Target, an antibiotic biosynthesis monooxygenase from Conexibacter: MAGVVHIPWYATVFRQDRVAAALQEVAPIALRYGATEIQIHQSRDDRYRFTHMIWFESRLAWETFWEGPEMVQFRARYAGWYQVPVLYVWHEVIARYEVEPAEEAPVAVEAPAPAADEAA

Starting nanobody: QVKLEESGGGLVQAGGSLRLSCAASGSTDSIVVMGWFRQAPGKEREFVADIFDLTGSTYYADSVKGRFTIYRDNYKNTVYLQMNSLKPEDTAVYYCNASLEGSVEDYWGQGTQVTVSS

Structure prediction before any mutation:
């Protein structure tokens, strides 16, 4: 069953820019595990706070990625850069809405799926 | 067990350039990132630039992007910060920092003063 995981990274003192960089380096690996979309948000209200969102086709795919060699190595390599425990939460997507760009994008009026640019 | 020694600070006119150096010694094989932070009088210490050991990828604070360049030598034990188009706002003590794989502790240099006059 498809869903989205929210991973709440919180940087330790002075590491907010390092966490931002490290997350961008590792994030694309989720695509090899069946992720369909990845977004990493850094809060403007608190630059230490990140919401790392990954859409997966199944919870098993998410768990395989999270416990896979790349993410296990990532967490070990950068231990001390982020606060633990990392309390991720798995979600069902219950709605999605999108405004169609008027002049520069293809005309696509689409499914509520999170990957609208390909999944429509 | 890592020691960091900065050099290259000084007084420079606005619009000028300086190059900072940071030499790492000791147990350097486990360094995953080296970088620069700075602290102006009365302000909090802030990030300036990083270079990641494994990928060589570089990252910069918005306030210095396009003016500062971080790079390292072929043996990855010395990191440089080329600072161009310097502004009075760049006046600060610049600290070299290294983070080691799996460690919660960072290593810091003693700092080098950069003063930009108008």
């Amino acid at each position: 069953m498809a869903g989205v995981v929210h991973i709440p990274w919180y940087a330790t003192v002075f590491r907010q820019d390092r966490v931002a960089a490290a997350l961008q380096e590792v994030a694309p690996i989720a695509l090899r595990y069946g992720a369909t979309e990845i977004q990493i948000h850094q809060s403007r209200d608190d630059r230490y706070r990140f919401t790392h969102m990954i859409w997966f086709e199944s919870r098993l795919a998410w768990e395989t990625f999270w416990e896979g060699p790349e993410m296990v190595q990532f967490r070990a390599r950068y231990a001390g850069w982020y606060q633990v425990p990392v309390l991720y939460v798995w979600h069902e997507v219950i709605a999605r809405y999108e405004v169609e760009p008027a002049e520069e994008a293809p005309v696509a009026v689409e499914a509520p799926a999170p990957a609208a640019d390909e999944a429509a | 067990q890592v020691k960091l020694e900065e050099s290259g600070g000084g007084l420079v006119q606005a619009g000028g350039s300086l190059r900072l150096s940071c030499a790492a010694s000791g147990s350097t094989d486990s360094i995953v990132v080296m970088g620069w932070f700075r602290q102006a009088p009365g302000k909090e210490r802030e990030f300036v630039a990083d270079i990641f050991d494994l990928t060589g990828s570089t990252y910069y604070a918005d306030s210095v992007k396009g003016r500062f360049t971080i790079y390292r030598d072929n043996y990855k034990n010395t990191v440089y910060l080329q600072m161009n188009s310097l502004k009075p706002e760049d006046t600060a003590v610049y600290y070299c920092n290294a983070s080691l794989e799996g460690s919660v502790e960072d290593y810091w240099g003693q700092g080098t003063q950069v003063t930009v006059s108008s």

The target site combines helical residues, including D17, R18, A21, E25, R77 and Y78, with the loop residues F14, R15, G80 and W81. Numbering runs sequentially along each chain, without an antibody scheme. All structures and binding effects here come from computation, not measurement. Each trial is compared with the parent sequence, the best design so far.

## Trial 1

In the binder's CDR3, E101 forms a salt bridge with target R77, and D106 with R15 and R18. Is E101R with D106E an improvement?

Result: No, it is a predicted step backward, with no reliable pose. Placing arginine beside R77 may cause repulsion, though either swap could be responsible.

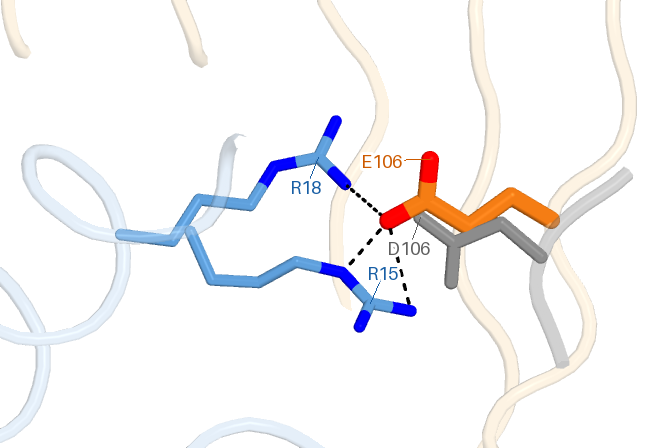
D106E near target R15 and R18, with old side chains gray, new ones orange and target residues blue. Here and below, any dashes link polar atoms that lie close in one sampled model; the text follows the consensus of the predictions, so the two can differ.

## Trial 2

CDR3's S103 grazes target A79 and G80, while V104 hydrogen-bonds to R15 through its backbone and rests on G80. Is S103A with V104P deleterious?

Result: No, it is predicted to be neutral. A103 grazes A79 and P104 keeps the backbone bond, suggesting neither original side chain is essential.

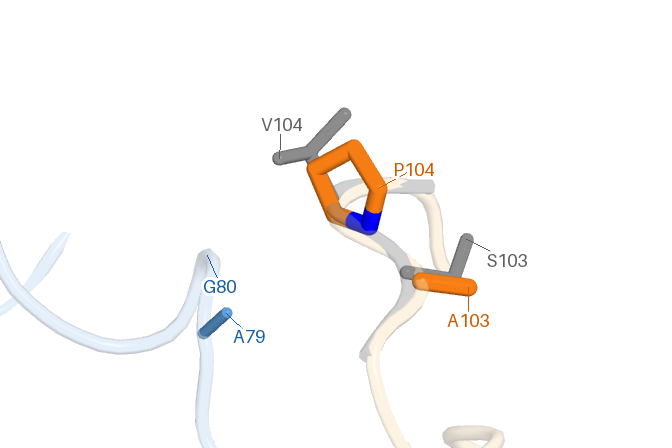
S103A and V104P near target A79 and G80.

## Trial 3

Binder E101 both lies against and pairs with target R77. Is E101P beneficial, detrimental or neutral?

Result: Detrimental, by prediction, and the pose is uncertain. Proline removes the negative charge and constrains the backbone, either of which could unsettle CDR3.

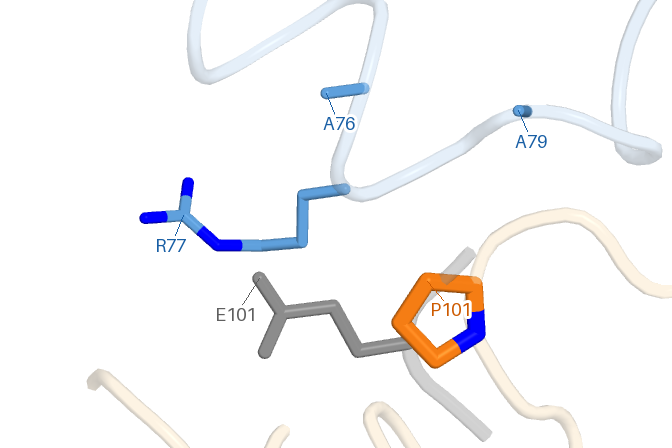
E101P near target A76, R77 and A79.

## Trial 4

CDR3's S99 contacts and hydrogen-bonds to target W81. Would S99D leave binding unaffected?

Result: No, predicted binding rises greatly. D99 keeps those contacts and adds salt bridges with R15 and R18, while binder D106 loses its bridge to R18. A short acid seems well placed between the arginines. S99D joins the parent sequence.

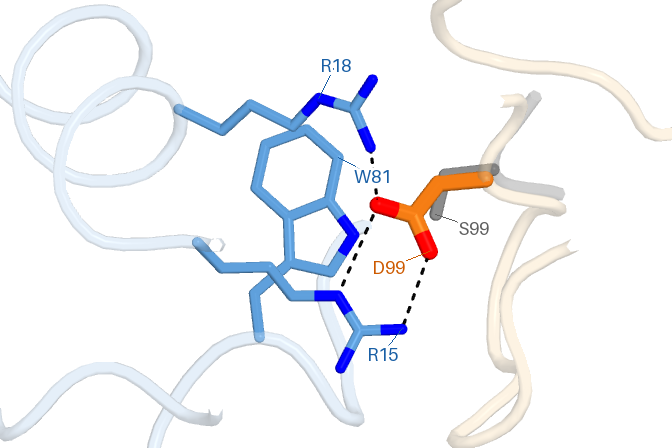
S99D with target R15, R18 and W81.

## Trial 5

In CDR2, F52 sits against target A21, Y78 and W81, and S57 hydrogen-bonds to E25. After F52M and S57N, how well does the nanobody bind?

Result: Probably better than before, as modelled. M52 touches A22, E25, Y78 and W81, N57 keeps the hydrogen bond, and binder T55 gains one to E25. Flexible methionine may help the loop settle. Both swaps are carried forward.

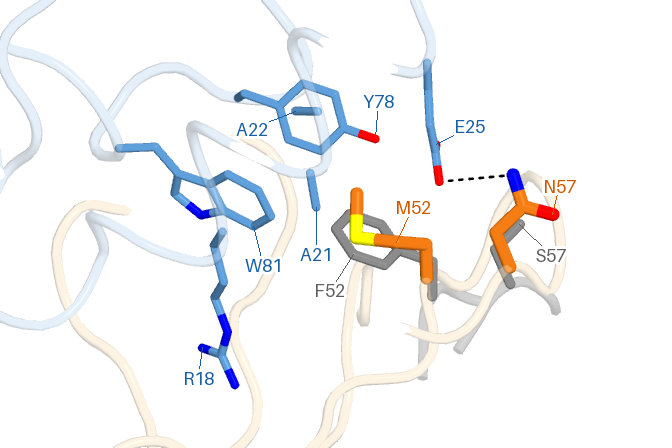
F52M and S57N with target A21, A22, E25, Y78 and W81.

## Trial 6

Binder N57 hydrogen-bonds to target E25, and CDR3's N97 to R18. Does N57D with N97G improve on the parent sequence?

Result: No, it is a large predicted step backward, without a dependable pose. Aspartate may repel E25, and glycine has no side chain to offer R18.

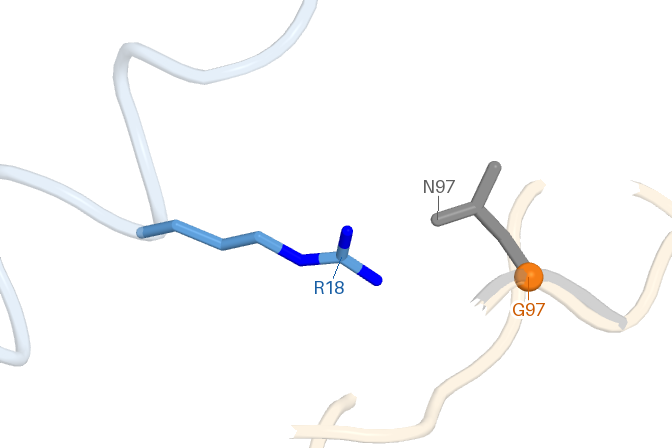
N97G laid onto the earlier pose, near target R18.

## Trial 7

CDR2's T55 touches and hydrogen-bonds to target E25, while N97 bonds to R18. Is T55K with N97D deleterious?

Result: Yes, strongly so in the prediction. D97 forms a salt bridge with R18, but K55 finds no stable contact and binder M52 leaves A22. Losing threonine's fit may be costly, or D97 may crowd the nearby acids.

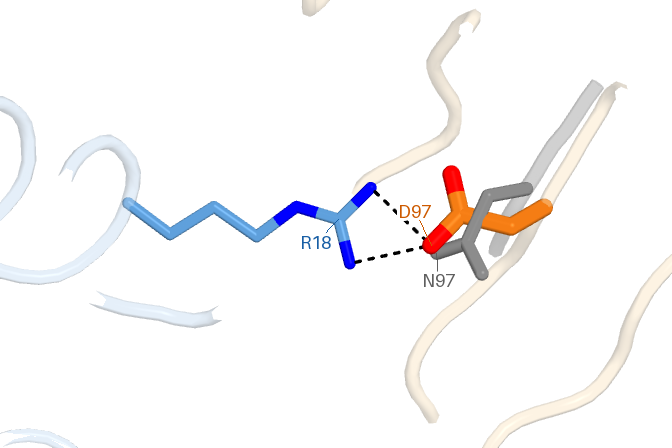
N97D beside target R18.

## Trial 8

Binder E101 now simply rests on target R77, and V104's backbone bonds to R15. Which label suits E101D with V104K: beneficial, detrimental or neutral?

Result: Neutral, as computed. D101 forms a salt bridge with R77, and K104 keeps the backbone bond and touches G80. These contacts bring no clear gain, so neither swap is kept.

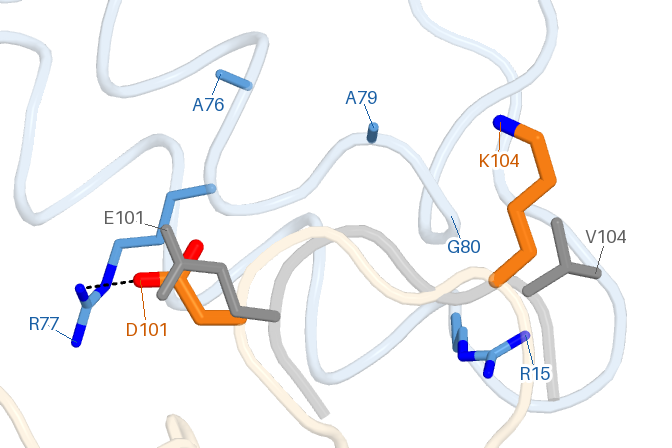
E101D and V104K near target R15, R77 and G80.

## Trial 9

Binder M52 lies against target A22, E25, Y78 and W81, and CDR3's G102 bonds backbone to backbone with R77. Would M52R with G102F leave binding unchanged?

Result: No, predicted binding drops sharply. R52 pairs with E25 and F102 rests on A76 and R77, but position 52 loses A22 and Y78, and binder T55 loses E25. The salt bridge may not repay the lost packing, though G102F could contribute.

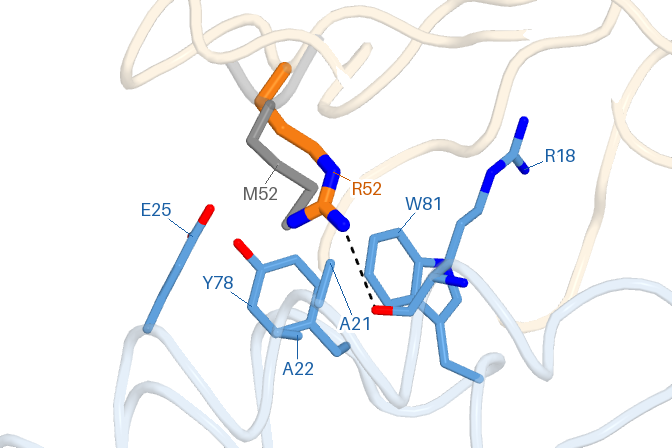
M52R with target A22, E25, Y78 and W81.

## Trial 10

CDR1's G35 only brushes target R18, and N57 bonds to E25. How well does the nanobody bind after G35R and N57D?

Result: Probably far less well, and no convincing pose is predicted. Both swaps bring like charges together, and arginine may also be too bulky.

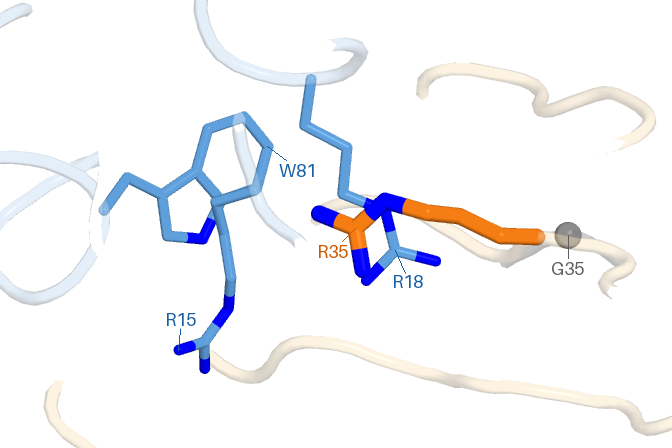
G35R laid onto the earlier pose, near target R15, R18 and W81.

## Trial 11

CDR2's Y59 covers target A21 and E25 and hydrogen-bonds to E25, while V104's backbone bonds to R15. Is Y59E with V104L an improvement?

Result: No, it is a major predicted setback. E59 retains only A21, and L104 touches G80 but loses the backbone bond. Since position 104 tolerates other swaps, an acid replacing tyrosine near E25 is the likelier cause.

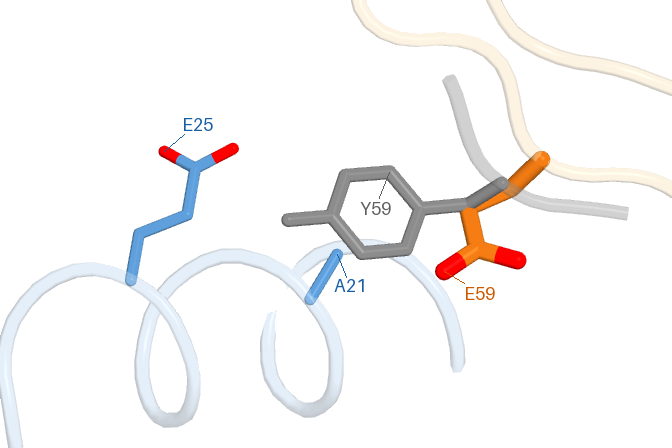
Y59E near target A21 and E25.

## Trial 12

CDR1's V32 nestles against target R77, Y78 and W81, and N57 bonds to E25. Is V32W with N57E deleterious?

Result: Yes, severely so by prediction, with the pose in doubt. Tryptophan may overfill the space, and glutamate may repel E25.

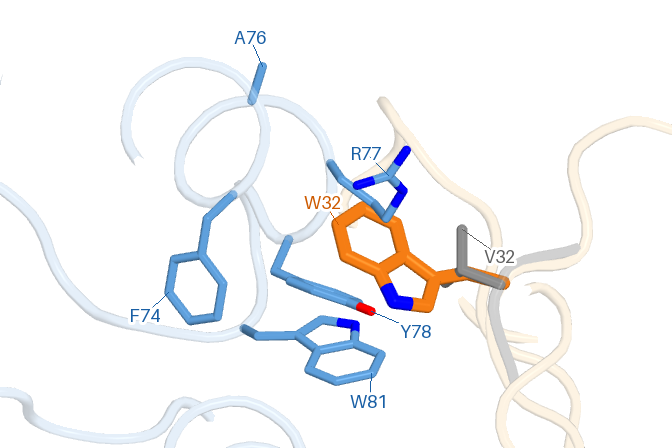
V32W laid onto the earlier pose, near target R77, Y78 and W81.

## Trial 13

CDR2's D50 forms a salt bridge with target R18, and V104's backbone bonds to R15. Is D50L with V104K beneficial, detrimental or neutral?

Result: Beneficial, by a large predicted margin. L50 packs against D17 and R18, while K104 keeps the backbone bond and touches G80. With D99 already pairing with R18, leucine may add packing while removing an acid near D17. Trial 8 hints that V104K matters less, but neither swap is tested alone. Both enter the parent sequence.

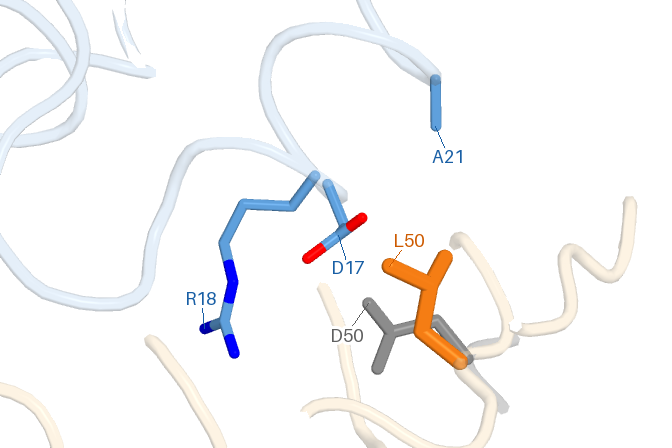
D50L with target D17, R18 and A21.

## Trial 14

Binder Y59 contacts target A21 and E25, and D99 engages R15, R18 and W81. Would Y59V with D99E leave binding unaffected?

Result: No, predicted binding falls steeply. E99 keeps the salt bridges, but V59 only skims A21. Binder N57 loses its bond to E25, and framework R45 and W108 leave F14. The missing ring or the longer acid may shift the nanobody.

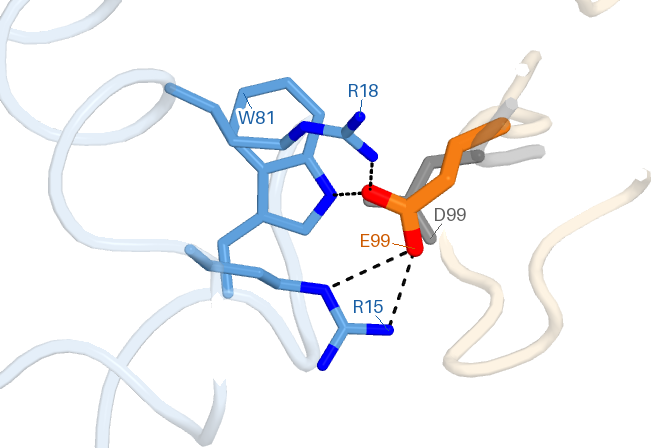
D99E with target R15, R18 and W81.

## Trial 15

Binder V32 touches target R77, Y78 and W81, while K104 contacts R15 and G80. After V32I and K104Y, how well does the nanobody bind?

Result: Probably about as well as before, in the model. Contacts are unchanged, suggesting room for slightly more bulk at 32 and a ring at 104.

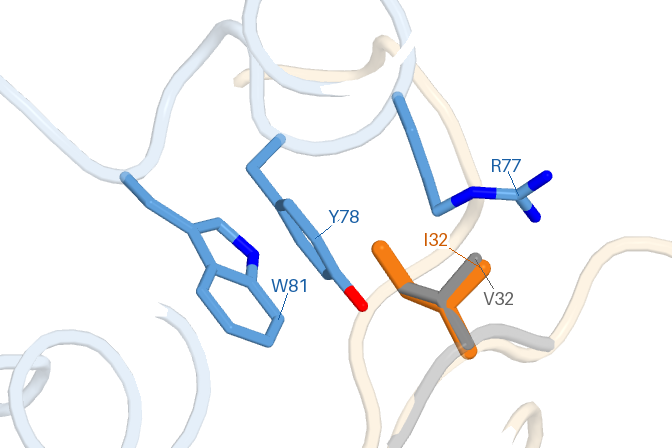
V32I with target R77, Y78 and W81.

## Trial 16

CDR2's L54 grazes target R77 and Y78, and D106 now hardly touches R15. Is L54D with D106Q an improvement?

Result: No, it is predicted to be on par. D54 pairs with R77, and Q106 touches R15 and bonds to the backbone of V13. These new contacts do not explain the flat outcome.

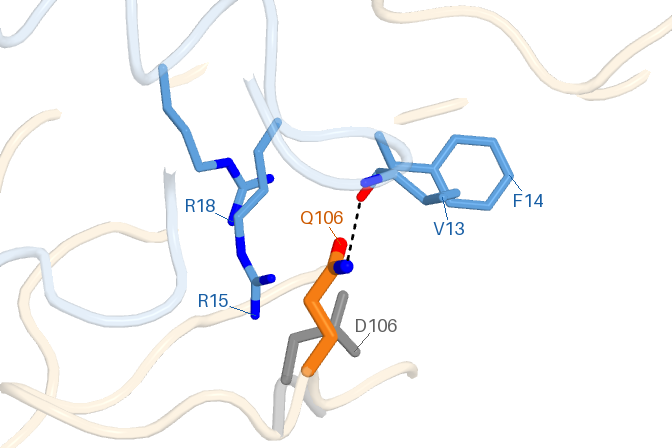
D106Q near target V13, F14, R15 and R18.

## What the target wants

The best design comes from trial 13 and carries D50L, F52M, S57N, S99D and V104K. It is predicted to bind far better than the start, with a confidently modelled interface.

Final sequence: QVKLEESGGGLVQAGGSLRLSCAASGSTDSIVVMGWFRQAPGKEREFVALIMDLTGNTYYADSVKGRFTIYRDNYKNTVYLQMNSLKPEDTAVYYCNADLEGSKEDYWGQGTQVTVSS

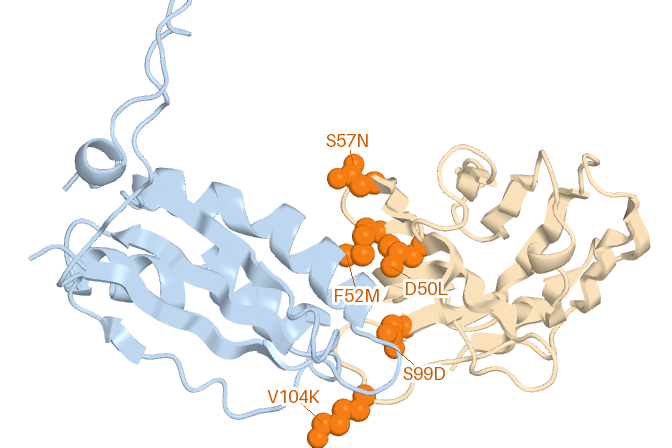
The final complex, with the target pale blue, the binder pale orange and changed side chains as orange spheres.

The predictions favor aspartate at binder position 99, engaging target R15, R18 and W81, with N97 and a hydrophobic L50 also meeting R18. Around target E25 they favor neutral hydrogen-bonding side chains: T55, N57 and Y59. Moderately sized hydrophobic residues at 32 and 52 cover target Y78 and W81, while framework F37, R45 and W108 surround F14. Binder G102 and K104 supply backbone bonds, with varied side chains tolerated at 104.

The predictions disfavor proline at 101 and, on the evidence of paired swaps only, acids at 57 or 59, tryptophan at 32, and arginine at 35, 52 or 101. An added salt bridge does not reliably improve predicted binding, particularly when nearby packing is lost.